# Shaping a minibinder against a molybdopterin synthase sulfur carrier subunit

The target, a molybdopterin synthase sulfur carrier subunit from Trichogramma: MSSSSGSQQQVRVKVLFFAQARELAGVSESELLLPARLASNDLKGRLISEFHLSLIGGVFVVALNESFVEEDTHLELRESDEIAVIPPLSGGAFYDLLLVAFRMCYE

The starting design, a helical minibinder of 90 residues: DEIKKSLSKEEMKKLMEELVEAFENNDEEKMEKVIDKIIDFIIEKFEEIAKPSSQARKVERLLSNARKGGYFELAILLFIVYLEELAKLQ

Structure prediction before any mutation:
Amino acid sequence: MSSSSGSQQQVRVKVLFFAQARELAGVSESELLLPARLASNDLKGRLISEFHLSLIGGVFVVALNESFVEEDTHLELRESDEIAVIPPLSGGAFYDLLLVAFRMCYE
Amino acid sequence: DEIKKSLSKEEMKKLMEELVEAFENNDEEKMEKVIDKIIDFIIEKFEEIAKPSSQARKVERLLSNARKGGYFELAILLFIVYLEELAKLQ
């Protein structure tokens, strides 16, 4: 009897939450047990369900080890990889930039 | 102090005028360049008065990668996230 050499193992990754995503998740960082190989869309689904991100749907951006994860790709995860959850682009982000710049001009 | 603050205000005002002009001309390339300068200027000023935490440093690296990659809208998002992380030190 032989085991399949391609069977998926679970790896423990660090998950980092910034700004709005931190407020939704309730922590600044956590850990998650994930298959070593998974589709990028499945990763986002797990993040939504595990950390209560349903309010921002699937529009948040994910980075794996500081590299942005694109839709419809496959990921190879390793133990202690870092996944960053970046809050969704809102209609206010550009506007917030303008407000900060405006305050610097007039304060 | 006041002289330094006045010079900073003058520089930002020029950048804002350039942004308004680019917007009025519907010049997306110019808008992106001016916004990029605004980001640099604000980061420089904030870092003069705040020390980034390890979380802020991670966002800063993500921001740098987004800017290098030409992901303009993502860079704006990450810049706002970076400012929020810096503000938590205040």
């Amino acid at each position: 009897m032989s085991s399949s050499s391609g069977s998926q193992q679970q790896v423990r990754v660090k998950v980092l939450f910034f700004a709005q995503a931190r407020e939704l998740a309730g922590v600044s960082e956590s850990e998650l047990l994930l298959p070593a190989r998974l589709a990028s869309n499945d990763l986002k689904g797990r993040l939504i369900s595990e950390f209560h991100l349903s309010l921002i749907g699937g529009v948040f951006v994910v980075a794996l080890n500081e590299s942005f994860v694109e839709e419809d790709t496959h990921l190879e995860l390793r133990e202690s990889d870092e996944i960053a959850v970046i809050p969704p682009l809102s209609g206010g982000a550009f506007y917030d930039l303008l407000l900060v710049a405006f305050r610097m001009c007039y304060e | 102090d006041e002289i330094k603050k006045s010079l900073s205000k003058e520089e930002m005002k020029k950048l804002m005028e350039e942004l308004v002009e680019a917007f009025e001309n519907n010049d997306e390339e110019k808008m992106e360049k001016v916004i990029d300068k605004i980001i640099d200027f604000i980061i420089e000023k904030f870092e003069e008065i705040a020390k980034p935490s390890s979380q802020a440093r991670k966002v800063e690296r993500l921001l740098s990668n987004a800017r290098k990659g030409g992901y303009f809208e993502l860079a704006i998002l990450l810049f706002i996230v970076y400012l929020e992380e810096l503000a938590k030190l205040q």

The site spans target strands bearing Phe18, Val61, Ala84 and Ile86, loops bearing Glu66, Phe68 and Leu89, and a largely hydrophobic helical stretch from Ala93 to Tyr106. All structures and outcomes here are computed, and no experiment has verified them. Each variant is compared with its parent, the best design so far. The first parent is the starting design, which the model cannot place reliably on the target.

## Binder helix 3 and its neighbours

Changing Leu62 to Lys, in binder helix 3, is predicted to be damaging. A flexible cation replaces a hydrophobic side chain, but neither design docks convincingly, so no contact can be blamed. Leu62 stays.

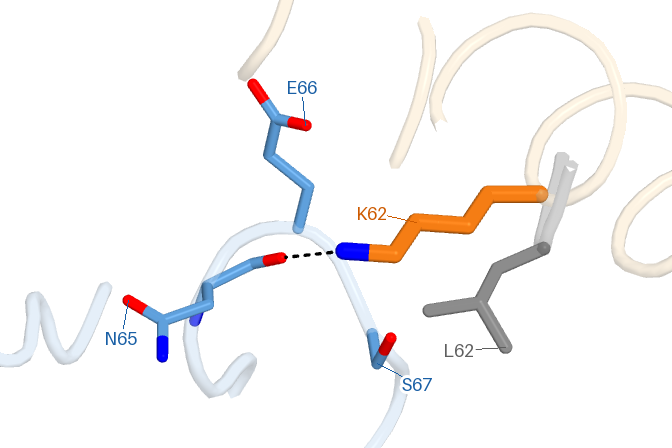
Leu62 to Lys near target Asn65, Glu66 and Ser67, with the old binder laid onto the new pose, the old side chain gray, the new one orange and target residues blue. Throughout, dashed lines are the polar contacts of just the one model drawn; the text goes by what most predictions agree on, which may be fewer bonds.

Pairing Lys13 to Leu in helix 1 with Leu62 to Asn also gives a predicted loss. Position 62 again turns polar, but with two substitutions and no dependable pose, the cause remains open. Neither is kept.

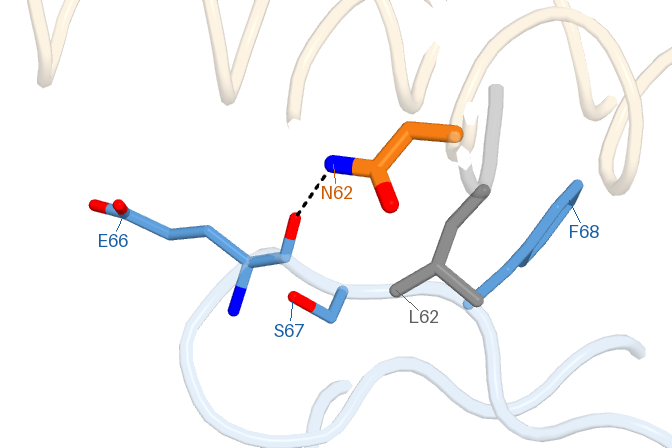
Leu62 to Asn near target Glu66, Ser67 and Phe68, with the old binder laid onto the new pose.

With Val59 to Gly in helix 3 and Leu77 to Val in helix 4, the modelled interface deteriorates. Both remove hydrophobic bulk, and glycine tends to destabilize helices, though the uncertain placement offers no contacts to test either explanation. The parent stands.

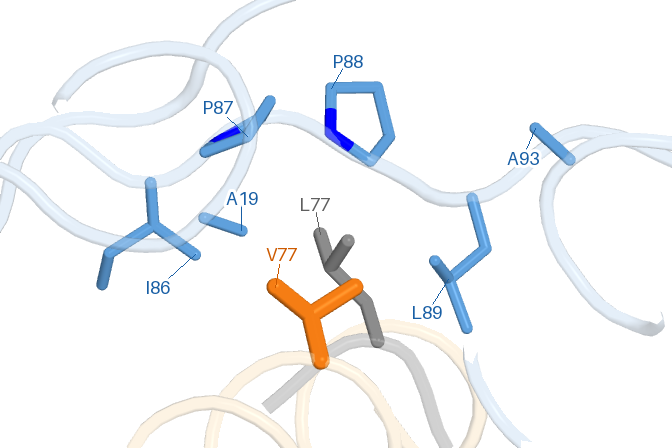
Leu77 to Val beside target Ile86, Pro87, Pro88 and Leu89.

Pro52 to Lys in helix 2, together with Leu77 to Ser, brings a predicted gain. The binder now has a defined pose, in which Ser77 rests against target Leu89 and hydrogen-bonds to its backbone. A small polar residue plausibly suits this loop's exposed backbone. Lys52 makes no consistent target contact, yet removing proline could relax its helix, so the credit cannot be divided. Both substitutions enter the parent.

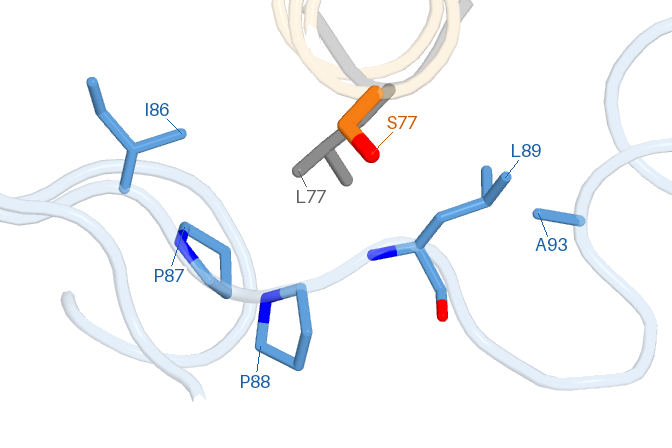
Leu77 to Ser beside the target loop containing Pro87, Pro88 and Leu89.

The combination of Leu62 to Phe and Glu85 to Ala, the latter in helix 4, is predicted to be highly damaging. In the parent, Leu62 lies against target Glu66, Phe68 and Ile86, while Glu85 forms a salt bridge with target Arg22. The variant has no reliable pose. A rigid ring may fit poorly, and alanine cannot keep the salt bridge; either could matter. Both are discarded.

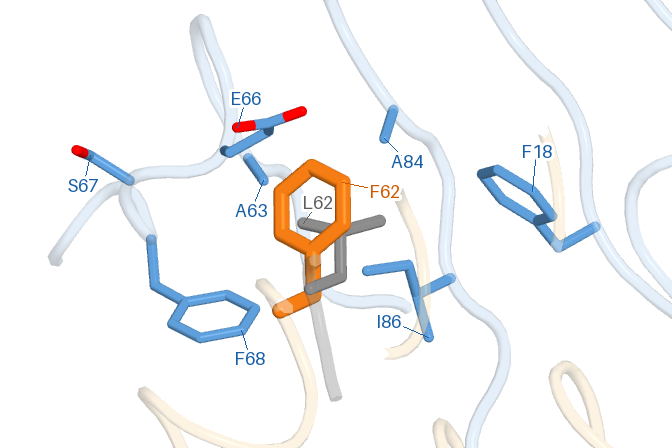
Leu62 to Phe among target Phe18, Glu66, Phe68, Ala84 and Ile86.

When Leu62 to Met is made alone, the modelled interface improves. Methionine keeps the contacts with target Glu66 and Phe68 and exchanges Ile86 for Phe18 and Ala84. Binder Gln55 and Lys58 lose their packing on target Phe18 and Leu16, respectively. Hydrophobic and flexible, methionine probably adapts to this surface better than branched leucine, and the earlier polar and aromatic replacements are consistent with that reading. Met62 is carried forward.

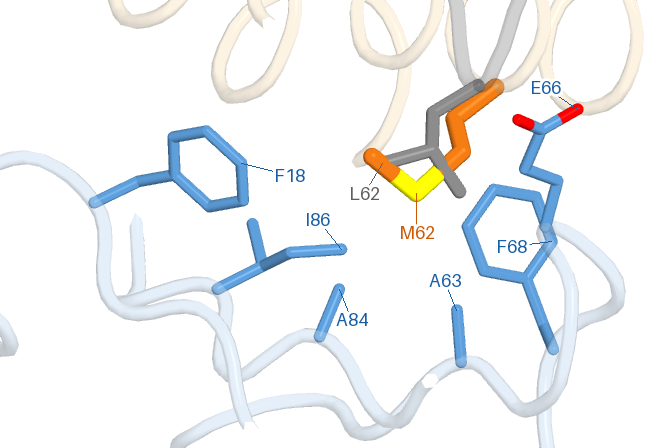
Leu62 to Met among target Phe18, Glu66, Phe68, Ala84 and Ile86.

## The target's helical face

Val20 to Ile, in binder helix 1, is predicted to be neutral. Valine has no persistent target contact, and the longer isoleucine only grazes target Leu98. Elsewhere, binder Phe41 loses contact with target Cys105. The added methylene seems to bury too little to matter, and Val20 remains.

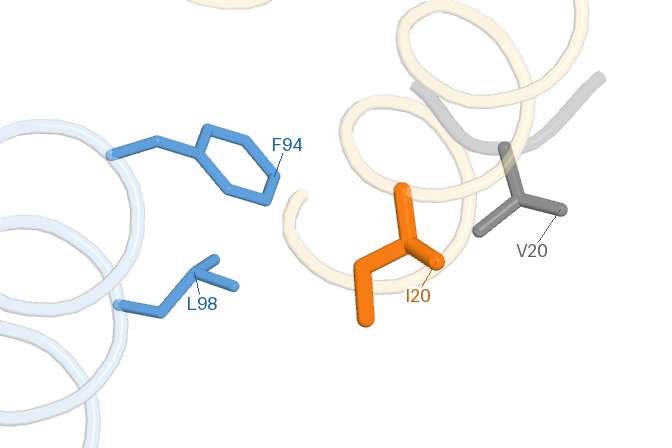
Val20 to Ile near target Phe94 and Leu98.

Phe23 to Tyr in helix 1 and Lys45 to Arg in helix 2 leave the modelled interface about as good as before. Position 23 trades a glancing contact with target Tyr95 for packing on Phe94, while position 45 gives up its light touch on target Met104 and Cys105. These conservative substitutions may offset each other or simply matter little. The parent is unchanged.

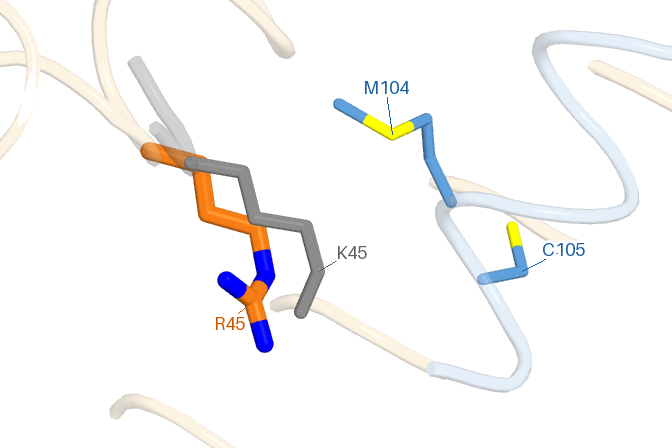
Lys45 to Arg near target Met104 and Cys105.

## Around target Phe18 and Ala19

Glu84 to Arg, in binder helix 4, produces a large predicted loss. The glutamate packs against target Ala19, whereas arginine instead forms a salt bridge with target Asp96, and binder Phe41 again leaves target Cys105. The charge reversal may be unwelcome near target Arg22, or the longer side chain may disturb the packing. A new salt bridge does not guarantee a better design, and Glu84 stays.

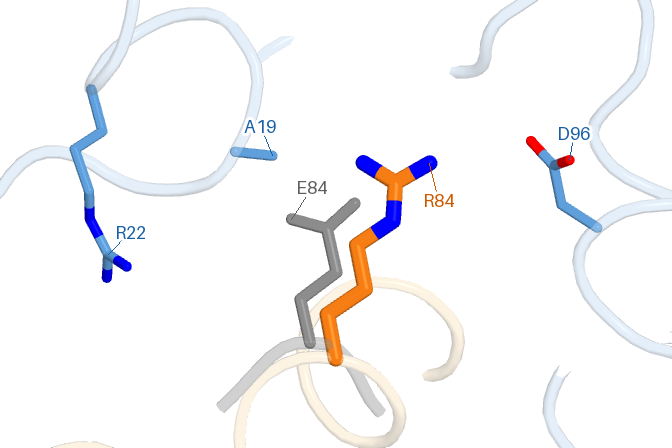
Glu84 to Arg with target Ala19, Arg22 and Asp96.

Under Val59 to Phe and Gln90 to His, the modelled interface deteriorates sharply. In the parent, Val59 sits against target Phe18, and the binder's terminal Gln90 just brushes target Met104 and Glu107. The variant can no longer be placed with confidence. Crowding at Phe18 is a plausible cause, although this pair does not isolate it. Neither substitution is retained.

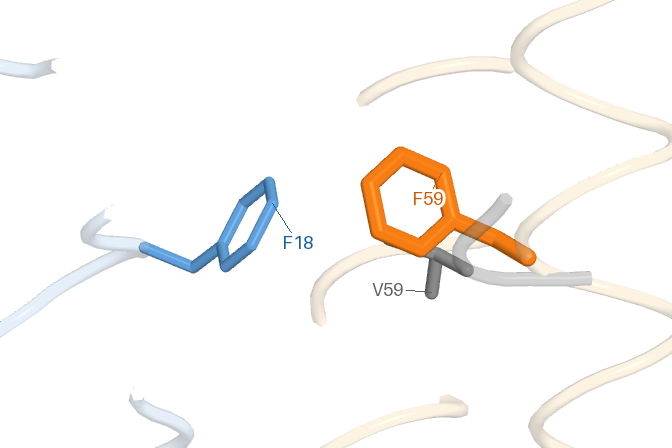
Val59 to Phe beside target Phe18.

## The aromatic side chains of target Phe102 and Phe68

Lys13 to Gln, in binder helix 1, is predicted to be advantageous. Lysine makes no lasting target contact, but glutamine packs against target Phe102. An uncharged amide is probably easier to bury partly against the ring than lysine's charged tip. The earlier leucine here came with another substitution in an unplaced binder, so it offers little comparison. Gln13 joins the parent.

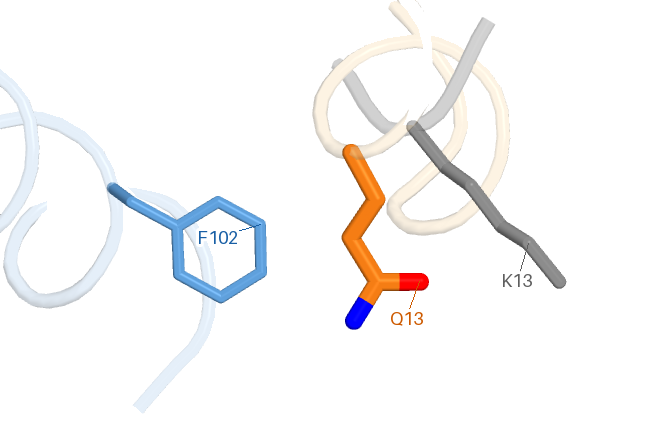
Lys13 to Gln beside target Phe102.

For Ala66 to Ile, in binder helix 3, the result is a large predicted loss. Both side chains pack against target Phe68, so the contacts alone do not explain it. One inference is that alanine allows a close approach that bulky, β-branched isoleucine obstructs. Ala66 is kept.

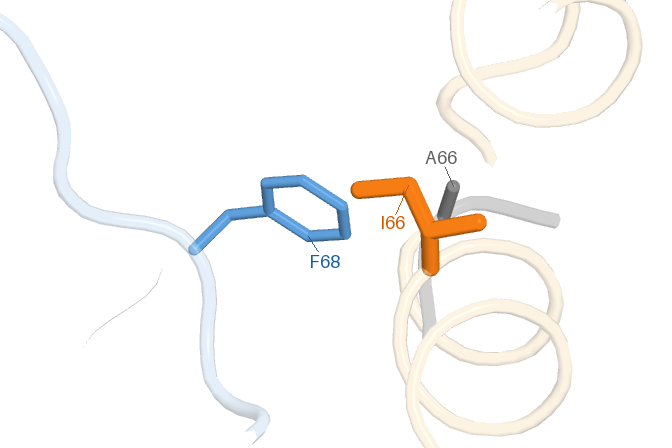
Ala66 to Ile against target Phe68.

## Across the target's strands and loops

With Ile35 to Met in helix 2 and Gln55 to Arg in helix 3, the modelled interface improves greatly. Position 35 shifts its packing from target Phe94 to Leu97. Gln55 only skims target Leu16, Phe18 and Glu29, whereas Arg55 packs on Phe18 and hydrogen-bonds to the backbones of target Phe17 and Ser28. Binder Glu85 also gains contact with Phe18. Arginine's reach and hydrogen-bond donors seem well suited to backbone carbonyls, but methionine may contribute too. Both pass into the parent.

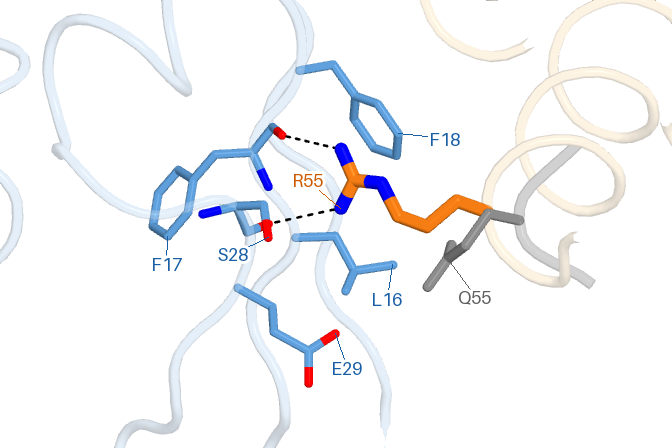
Gln55 to Arg with target Leu16, Phe17, Phe18, Ser28 and Glu29.

Leu74 to Met and Leu78 to Glu, both in binder helix 4, are together predicted to be severely damaging. The parent's Leu74 covers target Val61 and Phe68, and its Leu78 covers Phe68 and Ile86. The variant has no dependable pose. Burying a carboxylate on this hydrophobic patch is the likelier problem, though methionine is not tested separately. Both leucines stay.

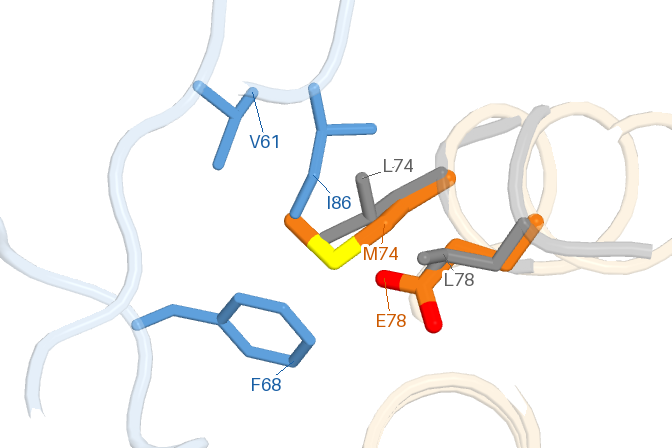
Leu74 to Met and Leu78 to Glu near target Val61, Phe68 and Ile86, with the variant laid onto the parent's pose.

## Along binder helix 1

Leu19 to Ala combined with Val20 to Ile is predicted to be tolerated, with no clear change. Leu19 packs on target Phe94 and Leu98, which alanine hardly reaches. Ile20 keeps the contact that Val20 now makes with target Tyr95 and adds Leu98, perhaps compensating for its smaller neighbour. The pair is not adopted.

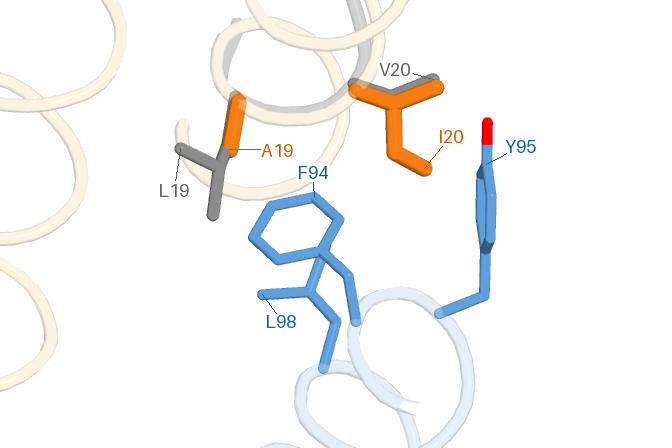
Val20 to Ile and Leu19 to Ala facing target Phe94, Tyr95 and Leu98.

Met12 to Phe with Phe23 to Tyr yields neither a predicted gain nor a loss. Phe12 preserves methionine's packing on target Phe102 and Tyr106 and adds Ala101, while either ring at position 23 contacts target Phe94 and Tyr95. This face seems to accept several large side chains without rewarding extra bulk. The parent is retained.

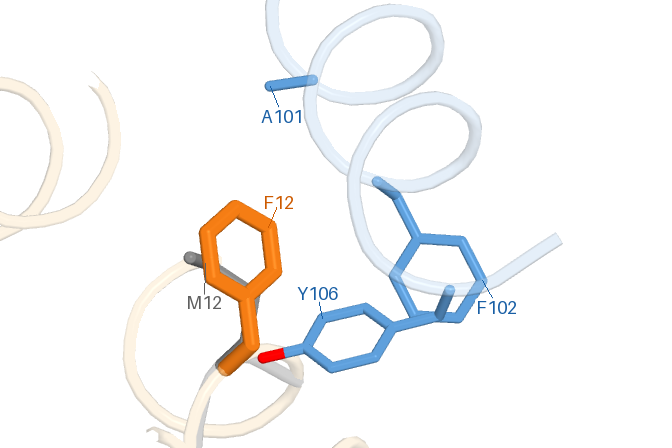
Met12 to Phe beside target Ala101, Phe102 and Tyr106.

## What the target asks of a binder

The best design carries Lys13 to Gln, Ile35 to Met, Pro52 to Lys, Gln55 to Arg, Leu62 to Met and Leu77 to Ser. Its modelled interface is well defined and greatly improved over the start.

Its sequence: DEIKKSLSKEEMQKLMEELVEAFENNDEEKMEKVMDKIIDFIIEKFEEIAKKSSRARKVERMLSNARKGGYFELAISLFIVYLEELAKLQ

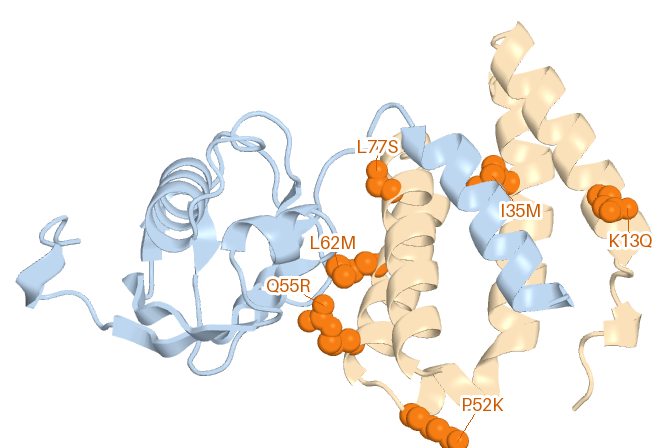
The whole final complex, with the target pale blue, the binder pale orange and side chains that differ from the start as orange spheres.

On the target's strands and around Phe68, the predictions favor closely fitted hydrophobic residues: binder Val59, flexible Met62, small Ala66, and Leu74 and Leu78. They also favor polar partners for the target's backbone, with Arg55 reaching Phe17 and Ser28, and Ser77 reaching Leu89, although each arrived with a second substitution. At the rim, binder Lys58 and Arg61 form salt bridges with target Glu82 and Glu66, respectively.

On the target's helical stretch, the favored design offers a broad nonpolar surface, including binder Met12, Leu19, Phe23, Met35, Ile80 and Leu83, with neutral Gln13 against target Phe102. The variants at positions 12, 19, 20 and 23 suggest some freedom there.

The predictions argue against isoleucine at binder position 66 and arginine at 84. Less directly, they discourage polar residues at 62, aromatic rings at 59 or 62, and a charge at 78.